# Nanobody variants against a Pilimelia YbaB/EbfC family protein

The target is a YbaB/EbfC DNA-binding family protein from Pilimelia.

Target sequence: MRSSGGRDADRALAARVDGTYARFQRIREGAEALRRELSSLRVSVSSPDACVRATVDARGRLVDLHLDGSRCVGIDPAILARLITATVGEAAAQATAQVRSHVAAQLPESPAAPDLLADGDASGLLGRYAPGGPHSAGGRP

Starting nanobody, numbered sequentially: DVQLQASGGGSVQAGGSLRLSCVASQNDLDDFILGWYRQVPGSQRERVALIYEDKTSYAGSVEGRFTISRDNAKNSIYLQMNNLKPEDSAVYYCRAQKWGDYWGQGTQVTVSS

The predicted pose of the binder on its target:
Amino acid sequence: MRSSGGRDADRALAARVDGTYARFQRIREGAEALRRELSSLRVSVSSPDACVRATVDARGRLVDLHLDGSRCVGIDPAILARLITATVGEAAAQATAQVRSHVAAQLPESPAAPDLLADGDASGLLGRYAPGGPHSAGGRP
Amino acid sequence: DVQLQASGGGSVQAGGSLRLSCVASQNDLDDFILGWYRQVPGSQRERVALIYEDKTSYAGSVEGRFTISRDNAKNSIYLQMNNLKPEDSAVYYCRAQKWGDYWGQGTQVTVSS
């Protein structure tokens, strides 16, 4: 003869399993939404005189560089190279900040969220591929 | 973190001279692009002069009249402005840029005809 205490314990265990599974599903869905948002992220920064504009993706990879011909007149090539480098670096820093914001918004109470933010960028989350990787939509970068 | 303090602005008659100074809180500026920009209200900030290592660049409107220099021992950047014109009137900002972007608070230059 089975006691009612055994059936109550089984229901309690099943409820805990269901709650854990539901939380795992929410984390997985948040990670998928985050991946989608980061794959399309573009951050642009201009130099103060608008001579240089750099655009980077979520990994800080340079995807576009614009030099305004009339505003860049007379700049020594060595100085222009340093100005470009600095502008790209600023865009990458802003991209990192935006990635952290997106992670916090999509994975606020995930057990994995603290680990994903430990290094302060998306490189681990995007793992094998940045937006436009070999097997992502859109083909060749 | 770099803090910049700009000074030396003021009022002068056309044809006069001023020397702007900018003192940095950090003593290693070798890898920074250092420079001066200017702005009048309602306009975009204009590049005036840049210096990086031994290279300098000037806006065409000031070439031959303005000279940028630095003194690494004093952690300072200078802009010598000669033969000033009324169109040179603006707030002048010094800048130091590497990975970060640091600006002085600005100093007003007013040139009357």
């Amino acid at each position: 003869m089975r006691s009612s205490g055994g059936r109550d314990a089984d229901r309690a265990l099943a409820a805990r399993v269901d709650g854990t599974y539901a939380r795992f599903q929410r984390i997985r869905e948040g990670a998928e939404a985050l991946r989608r948002e980061l794959s399309s992220l573009r951050v642009s920064v201009s130099s103060p005189d608008a001579c240089v504009r750099a655009t980077v993706d979520a990994r800080g990879r340079l995807v576009d560089l614009h030099l305004d011909g009339s505003r860049c007149v007379g700049i020594d090539p060595a100085i222009l190279a340093r100005l470009i480098t600095a502008t790209v670096g600023e865009a990458a820093a802003q991209a990192t900040a935006q990635v952290r914001s997106h992670v916090a918004a999509q994975l606020p109470e995930s057990p994995a969220a603290p680990d994903l933010l430990a290094d302060g960028d998306a490189s681990g989350l995007l793992g094998r591929y940045a937006p436009g990787g070999p097997h992502s939509a859109g083909g060749r970068p | 973190d770099v803090q910049l303090q700009a000074s030396g602005g003021g009022s002068v008659q056309a044809g006069g001279s001023l020397r702007l100074s900018c003192v940095a809180s950090q003593n290693d500026l070798d890898d920074f692009i250092l420079g001066w920009y200017r702005q009048v209200p309602g306009s975009q900030r204009e590049r005036v002069a840049l210096i990086y290592e031994d290279k300098t660049s000037y806006a065409g409107s000031v070439e031959g009249r303005f000279t940028i220099s630095r003194d690494n021992a004093k952690n300072s950047i200078y802009l010598q402005m000669n033969n000033l014109k009324p169109e040179d009137s603006a707030v002048y900002y010094c800048r130091a840029q590497k990975w970060g972007d640091y600006w002085g608070q600005g100093t007003q230059v007013t040139v009357s005809s």

All structures and changes in binding described here are computed, and none is measured.

## 1. Y52K/S57A

In the binder's CDR2, Tyr52 rests against target Ile79 and Arg82, and Ser57 hydrogen-bonds to the backbone of target Asp76. The variant's predicted bond with the target is far weaker than in the running best, the starting design. No reliable pose emerges. Lysine may repel Arg82 and alanine lacks the bonding hydroxyl, but their effects cannot be separated.

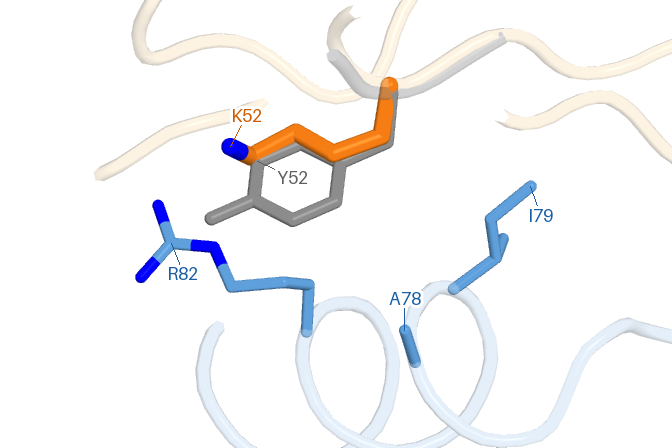
Y52K overlaid on the earlier pose near target Ile79 and Arg82, with the old side chain gray, the new one orange and target residues blue. Only one of the repeated predictions is pictured each time, with dashes for its possible hydrogen bonds; the text goes by what most predictions agree on, which may be fewer bonds.

## 2. L50V/T56R/S57N

Binder Leu50 contacts target Ile79, Thr56 grazes Asp76 and Ile79, and Ser57 bonds to the Asp76 backbone. Predicted affinity comes out behind the running best. The pose is uncertain, though the shorter valine may fail to reach Ile79.

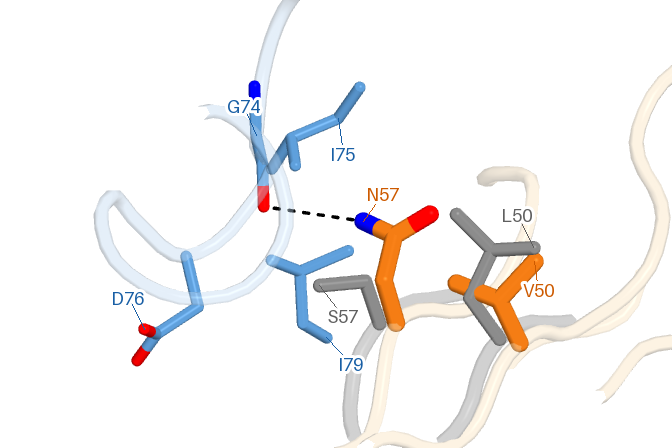
S57N and L50V near target Ile75, Asp76 and Ile79.

## 3. S57T

This replacement alters only binder Ser57, the partner of the target's Asp76 backbone. The modelled interaction is essentially unaffected, and the starting design stays. Threonine keeps the hydrogen bond and adds contact with target Ile75, suggesting room for a methyl group beside the hydroxyl.

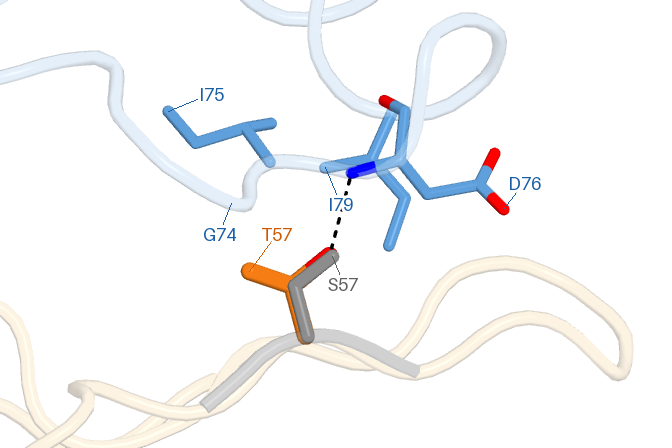
S57T near target Ile75 and Asp76.

## 4. K55D

Binder Lys55 lies against target Asp76 and Ile79. Our calculations indicate that K55D strongly disfavors complex formation. No dependable pose results. Aspartate probably brings repulsion from Asp76 while removing the long aliphatic chain that covers Ile79.

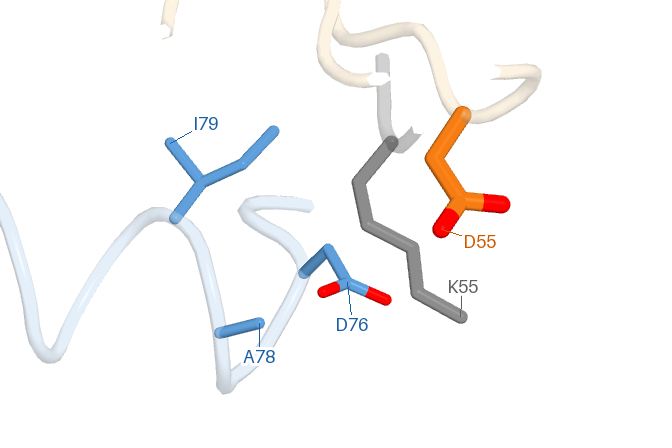
K55D near target Asp76 and Ile79.

## 5. D31N/Y52R/W99A

Binder Asp31 makes a backbone hydrogen bond to target Arg82, Tyr52 contacts Ile79 and Arg82, and Trp99 has no persistent partner. Computationally, this variant binds very unfavorably compared with the running best. Its placement is unresolved. As in variant 1, a positive charge at position 52 may conflict with Arg82, although neither variant isolates it.

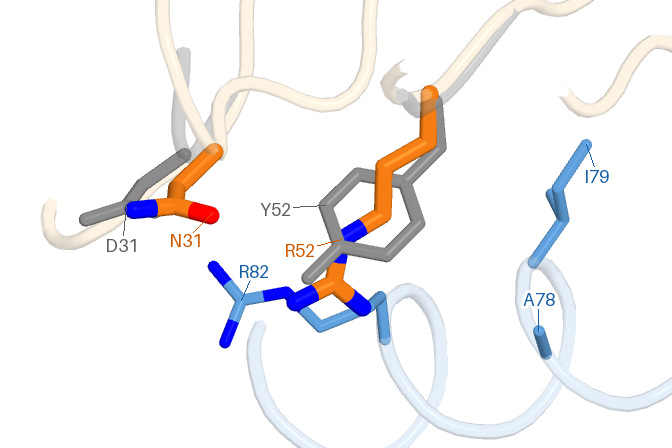
Y52R and D31N overlaid on the earlier pose near target Ile79 and Arg82.

## 6. D31S/S57E/K98F

Binder Asp31 and Ser57 bond to target Arg82 and Asp76, respectively, while Lys98 brushes Arg82 and Ala86. The predicted bond with the target is weaker than in the running best. With no trustworthy pose, one possible cause is that glutamate, lacking serine's hydroxyl, puts a negative charge near Asp76.

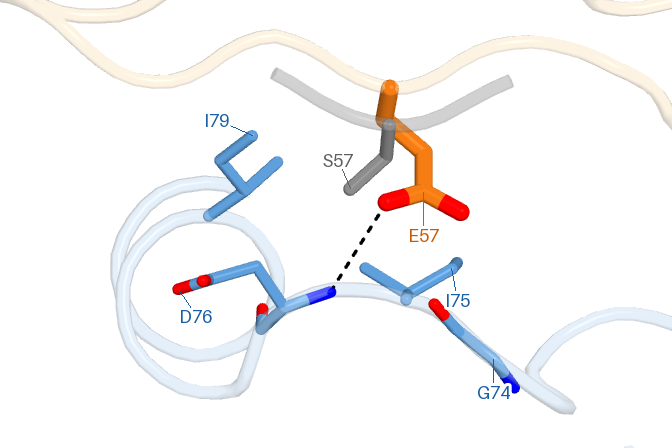
S57E near target Ile75 and Asp76.

## 7. F32Y/Y52F/K55H

Binder Phe32 has no stable target contact, whereas Tyr52 and Lys55 flank target Ile79, also touching Arg82 and Asp76, respectively. Computed affinity falls behind the running best. The complex is poorly defined. Both aromatic replacements are conservative, so losing the lysine is a plausible but unproven cause.

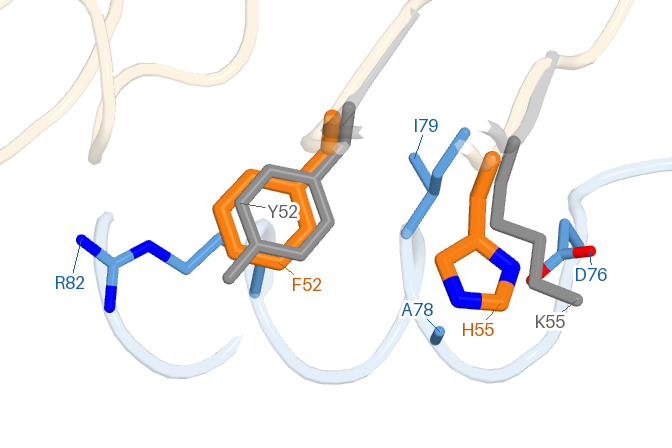
K55H and Y52F near target Asp76, Ile79 and Arg82.

## 8. I33M

Binder Ile33, in CDR1, sits against Arg82 and Leu83 of a target helix. The predicted interaction is about unchanged, and the replacement is not retained. Methionine preserves these contacts, suggesting that the site accepts different hydrophobic shapes. Elsewhere, binder Gln44 gains a hydrogen bond to the target's Pro48 backbone.

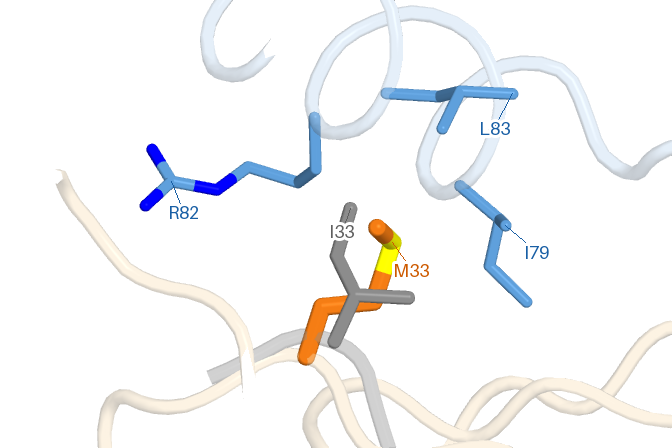
I33M near target Arg82 and Leu83.

## 9. S57T/K98N/D101Y

Binder Ser57 bonds to the target's Asp76 backbone, Lys98 skims Arg82 and Ala86, and Asp101 lies near the like-charged Glu90. Our calculations indicate that the combination is roughly neutral toward complex formation, so the starting design remains. Thr57 behaves as in variant 3, and Asn98 only grazes Ala86. Tyr101 hydrogen-bonds to target Thr87 and contacts Glu90, while binder Trp99 reaches Thr85. Why these additions bring no net gain is unclear.

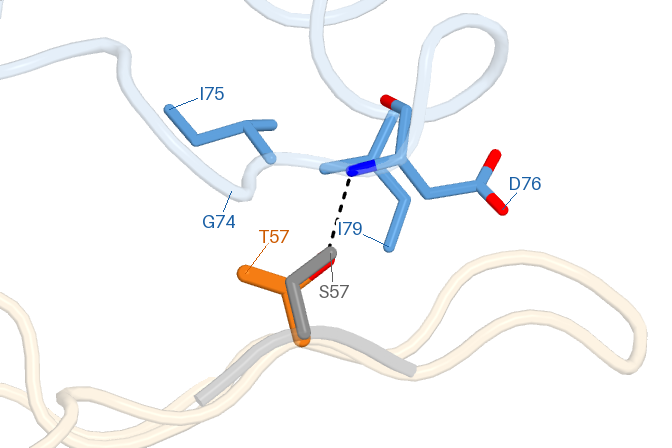
S57T, from the combined variant, near target Ile75 and Asp76.

## 10. D101P

Binder Asp101, in CDR3, holds a negative charge close to target Glu90. Computationally, the D101P variant binds favorably by comparison and becomes the running best. Proline hardly touches Glu90, but binder Lys98 gains a backbone hydrogen bond to Arg82, Trp99 meets Thr85, and Ser57 meets Ile75. Charge relief may help, yet variant 9 also removes this charge without benefit, so proline may additionally shape the loop.

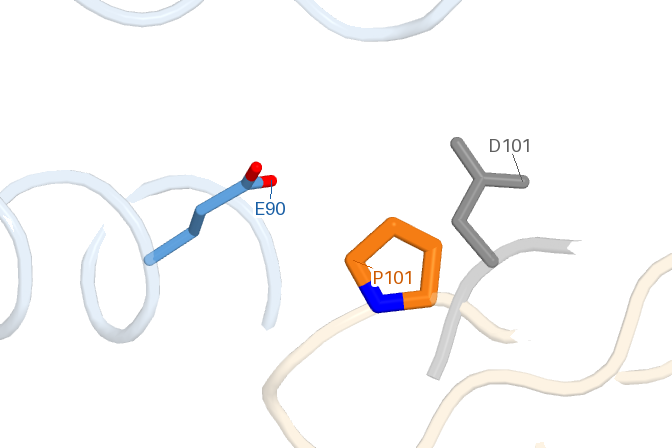
D101P near target Glu90.

## 11. I33T/Y52H/Y58D

Binder Ile33 contacts target Arg82 and Leu83, Tyr52 contacts Ile79 and Arg82, and Tyr58 grazes Gly74. The modelled bond with the target is weaker than in the running best. Thr33 hydrogen-bonds to Arg82 but gives up Leu83, His52 retains only Arg82, and Asp58 has no lasting contact. The Lys98 backbone bond also disappears. Reduced hydrophobic coverage of the helix plausibly outweighs the new polar contact.

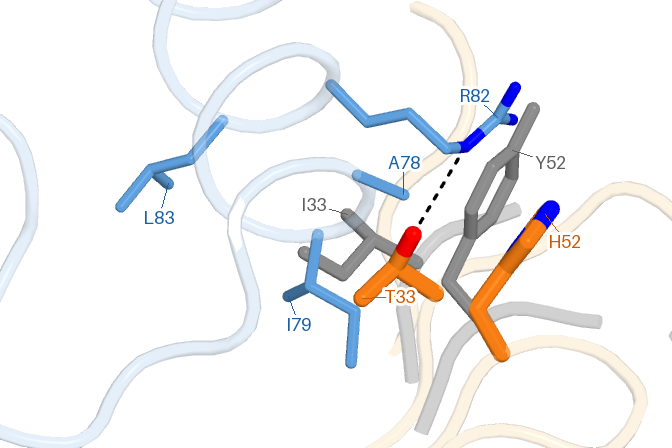
Y52H and I33T near target Ile79, Arg82 and Leu83.

## 12. I33Q/L50P/Q97R

Binder Ile33, Leu50 and Gln97 line the target helix, at Arg82 and Leu83, Ile79, and Ala86, respectively. Predicted affinity comes out far behind the running best. No convincing pose is found. Glutamine may suit Leu83 poorly, and proline may distort the binder strand facing Ile79.

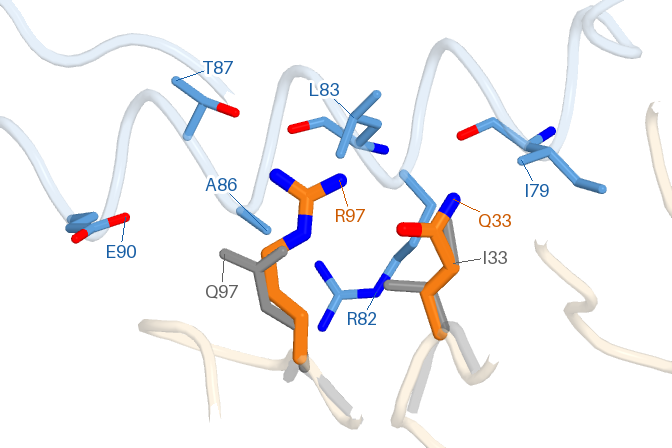
Q97R and I33Q overlaid on the earlier pose near target Arg82, Leu83 and Ala86.

## 13. I33V/S57K/Y58T

Binder Ile33 contacts target Arg82 and Leu83, and Tyr58 brushes Gly74. Ser57 now touches Ile75 and bonds to the Gly74 and Asp76 backbones. The computed interaction suffers greatly. The pose is indeterminate, but lysine may be too long for a site that accommodates serine and threonine.

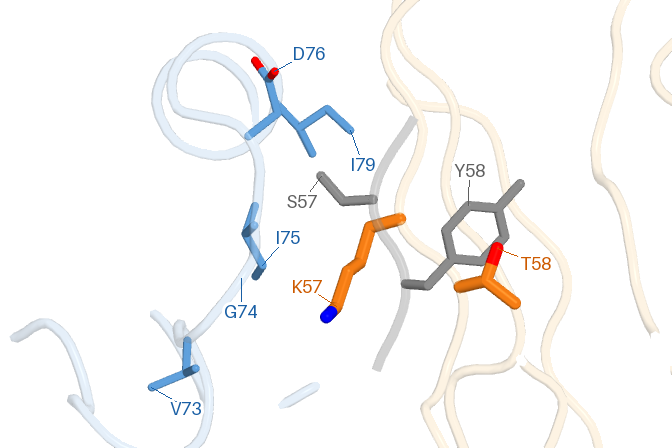
S57K and Y58T near target Gly74, Ile75 and Asp76.

## 14. I33L/Y52W/S57T

Binder Ile33 and Tyr52 share target Arg82, also touching Leu83 and Ile79, respectively, while Ser57 engages the Gly74–Asp76 loop. Our calculations indicate that this combination favors complex formation, and it joins D101P in the running best. Leu33 keeps its predecessor's contacts, Trp52 lies against Arg82, and Thr57 retains Ile75 and the Asp76 bond. Binder Gln97 gains a hydrogen bond to Glu90, while Arg47 loses one to the Val73 backbone. The broad indole may suit arginine, but no replacement can be credited individually.

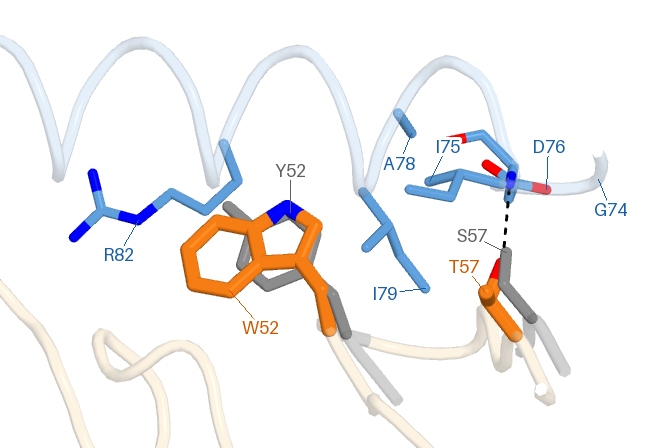
S57T and Y52W near target Ile75, Asp76 and Arg82.

## 15. R95T/W99M

Binder Arg95 rests on target Pro48, and Trp99 only skims Ala86 and Glu90. Computationally, this variant binds favorably compared with the running best, and both replacements are kept. Thr95 has no regular partner, Met99 contacts Gly89, and binder Gly100 forms a backbone-to-backbone hydrogen bond with Ala86. Gln97 releases Ala86 and Glu90, and Lys98 loses its bond to Arg82. The smaller side chains may together let CDR3 settle against the helix.

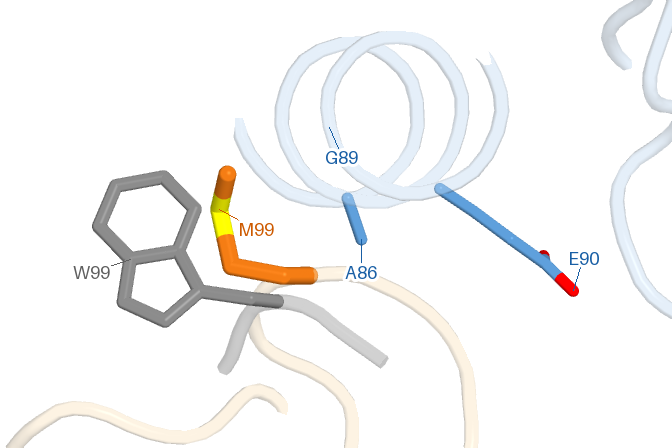
W99M near target Ala86, Gly89 and Glu90.

## Final design and target preferences

The overall best carries I33L/Y52W/S57T/R95T/W99M/D101P. It is predicted to bind far better than the starting design, with a confidently modelled interface.

Final sequence: DVQLQASGGGSVQAGGSLRLSCVASQNDLDDFLLGWYRQVPGSQRERVALIWEDKTTYAGSVEGRFTISRDNAKNSIYLQMNNLKPEDSAVYYCTAQKMGPYWGQGTQVTVSS

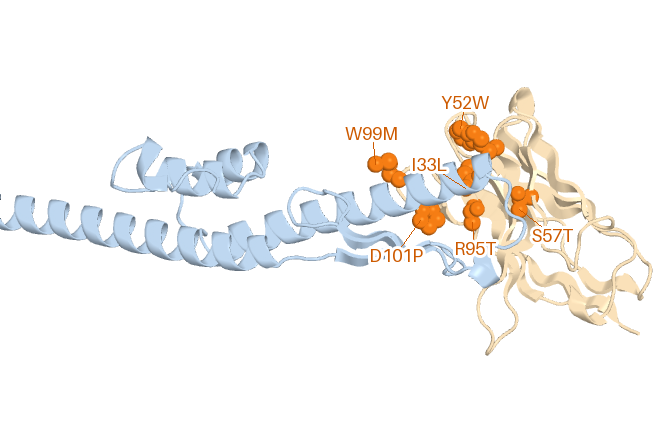
The final complex, with the target pale blue, the binder pale orange and side chains differing from the start as orange spheres.

The predictions favor hydrophobic coverage of target Ile79, Arg82 and Leu83, supplied by aliphatic residues at binder positions 33 and 50 and tyrosine or tryptophan at 52. Near target Asp76, they favor lysine at 55 and serine or threonine at 57. In CDR3, they favor proline at 101 and the Thr95/Met99 pair, with Gly100 bonding to the Ala86 backbone.

Target Pro48 is covered by binder Tyr37, Gln97, Pro101 and Trp103. Binder Arg47 forms a salt bridge with Asp49, and Gln44 hydrogen-bonds to Arg71, although these framework residues are never varied.

The predictions argue most directly against aspartate at 55. Positive charges at 52, polar residues at 33, proline at 50 and residues without a hydroxyl at 57 also appear unfavorable, though that evidence comes only from combined replacements.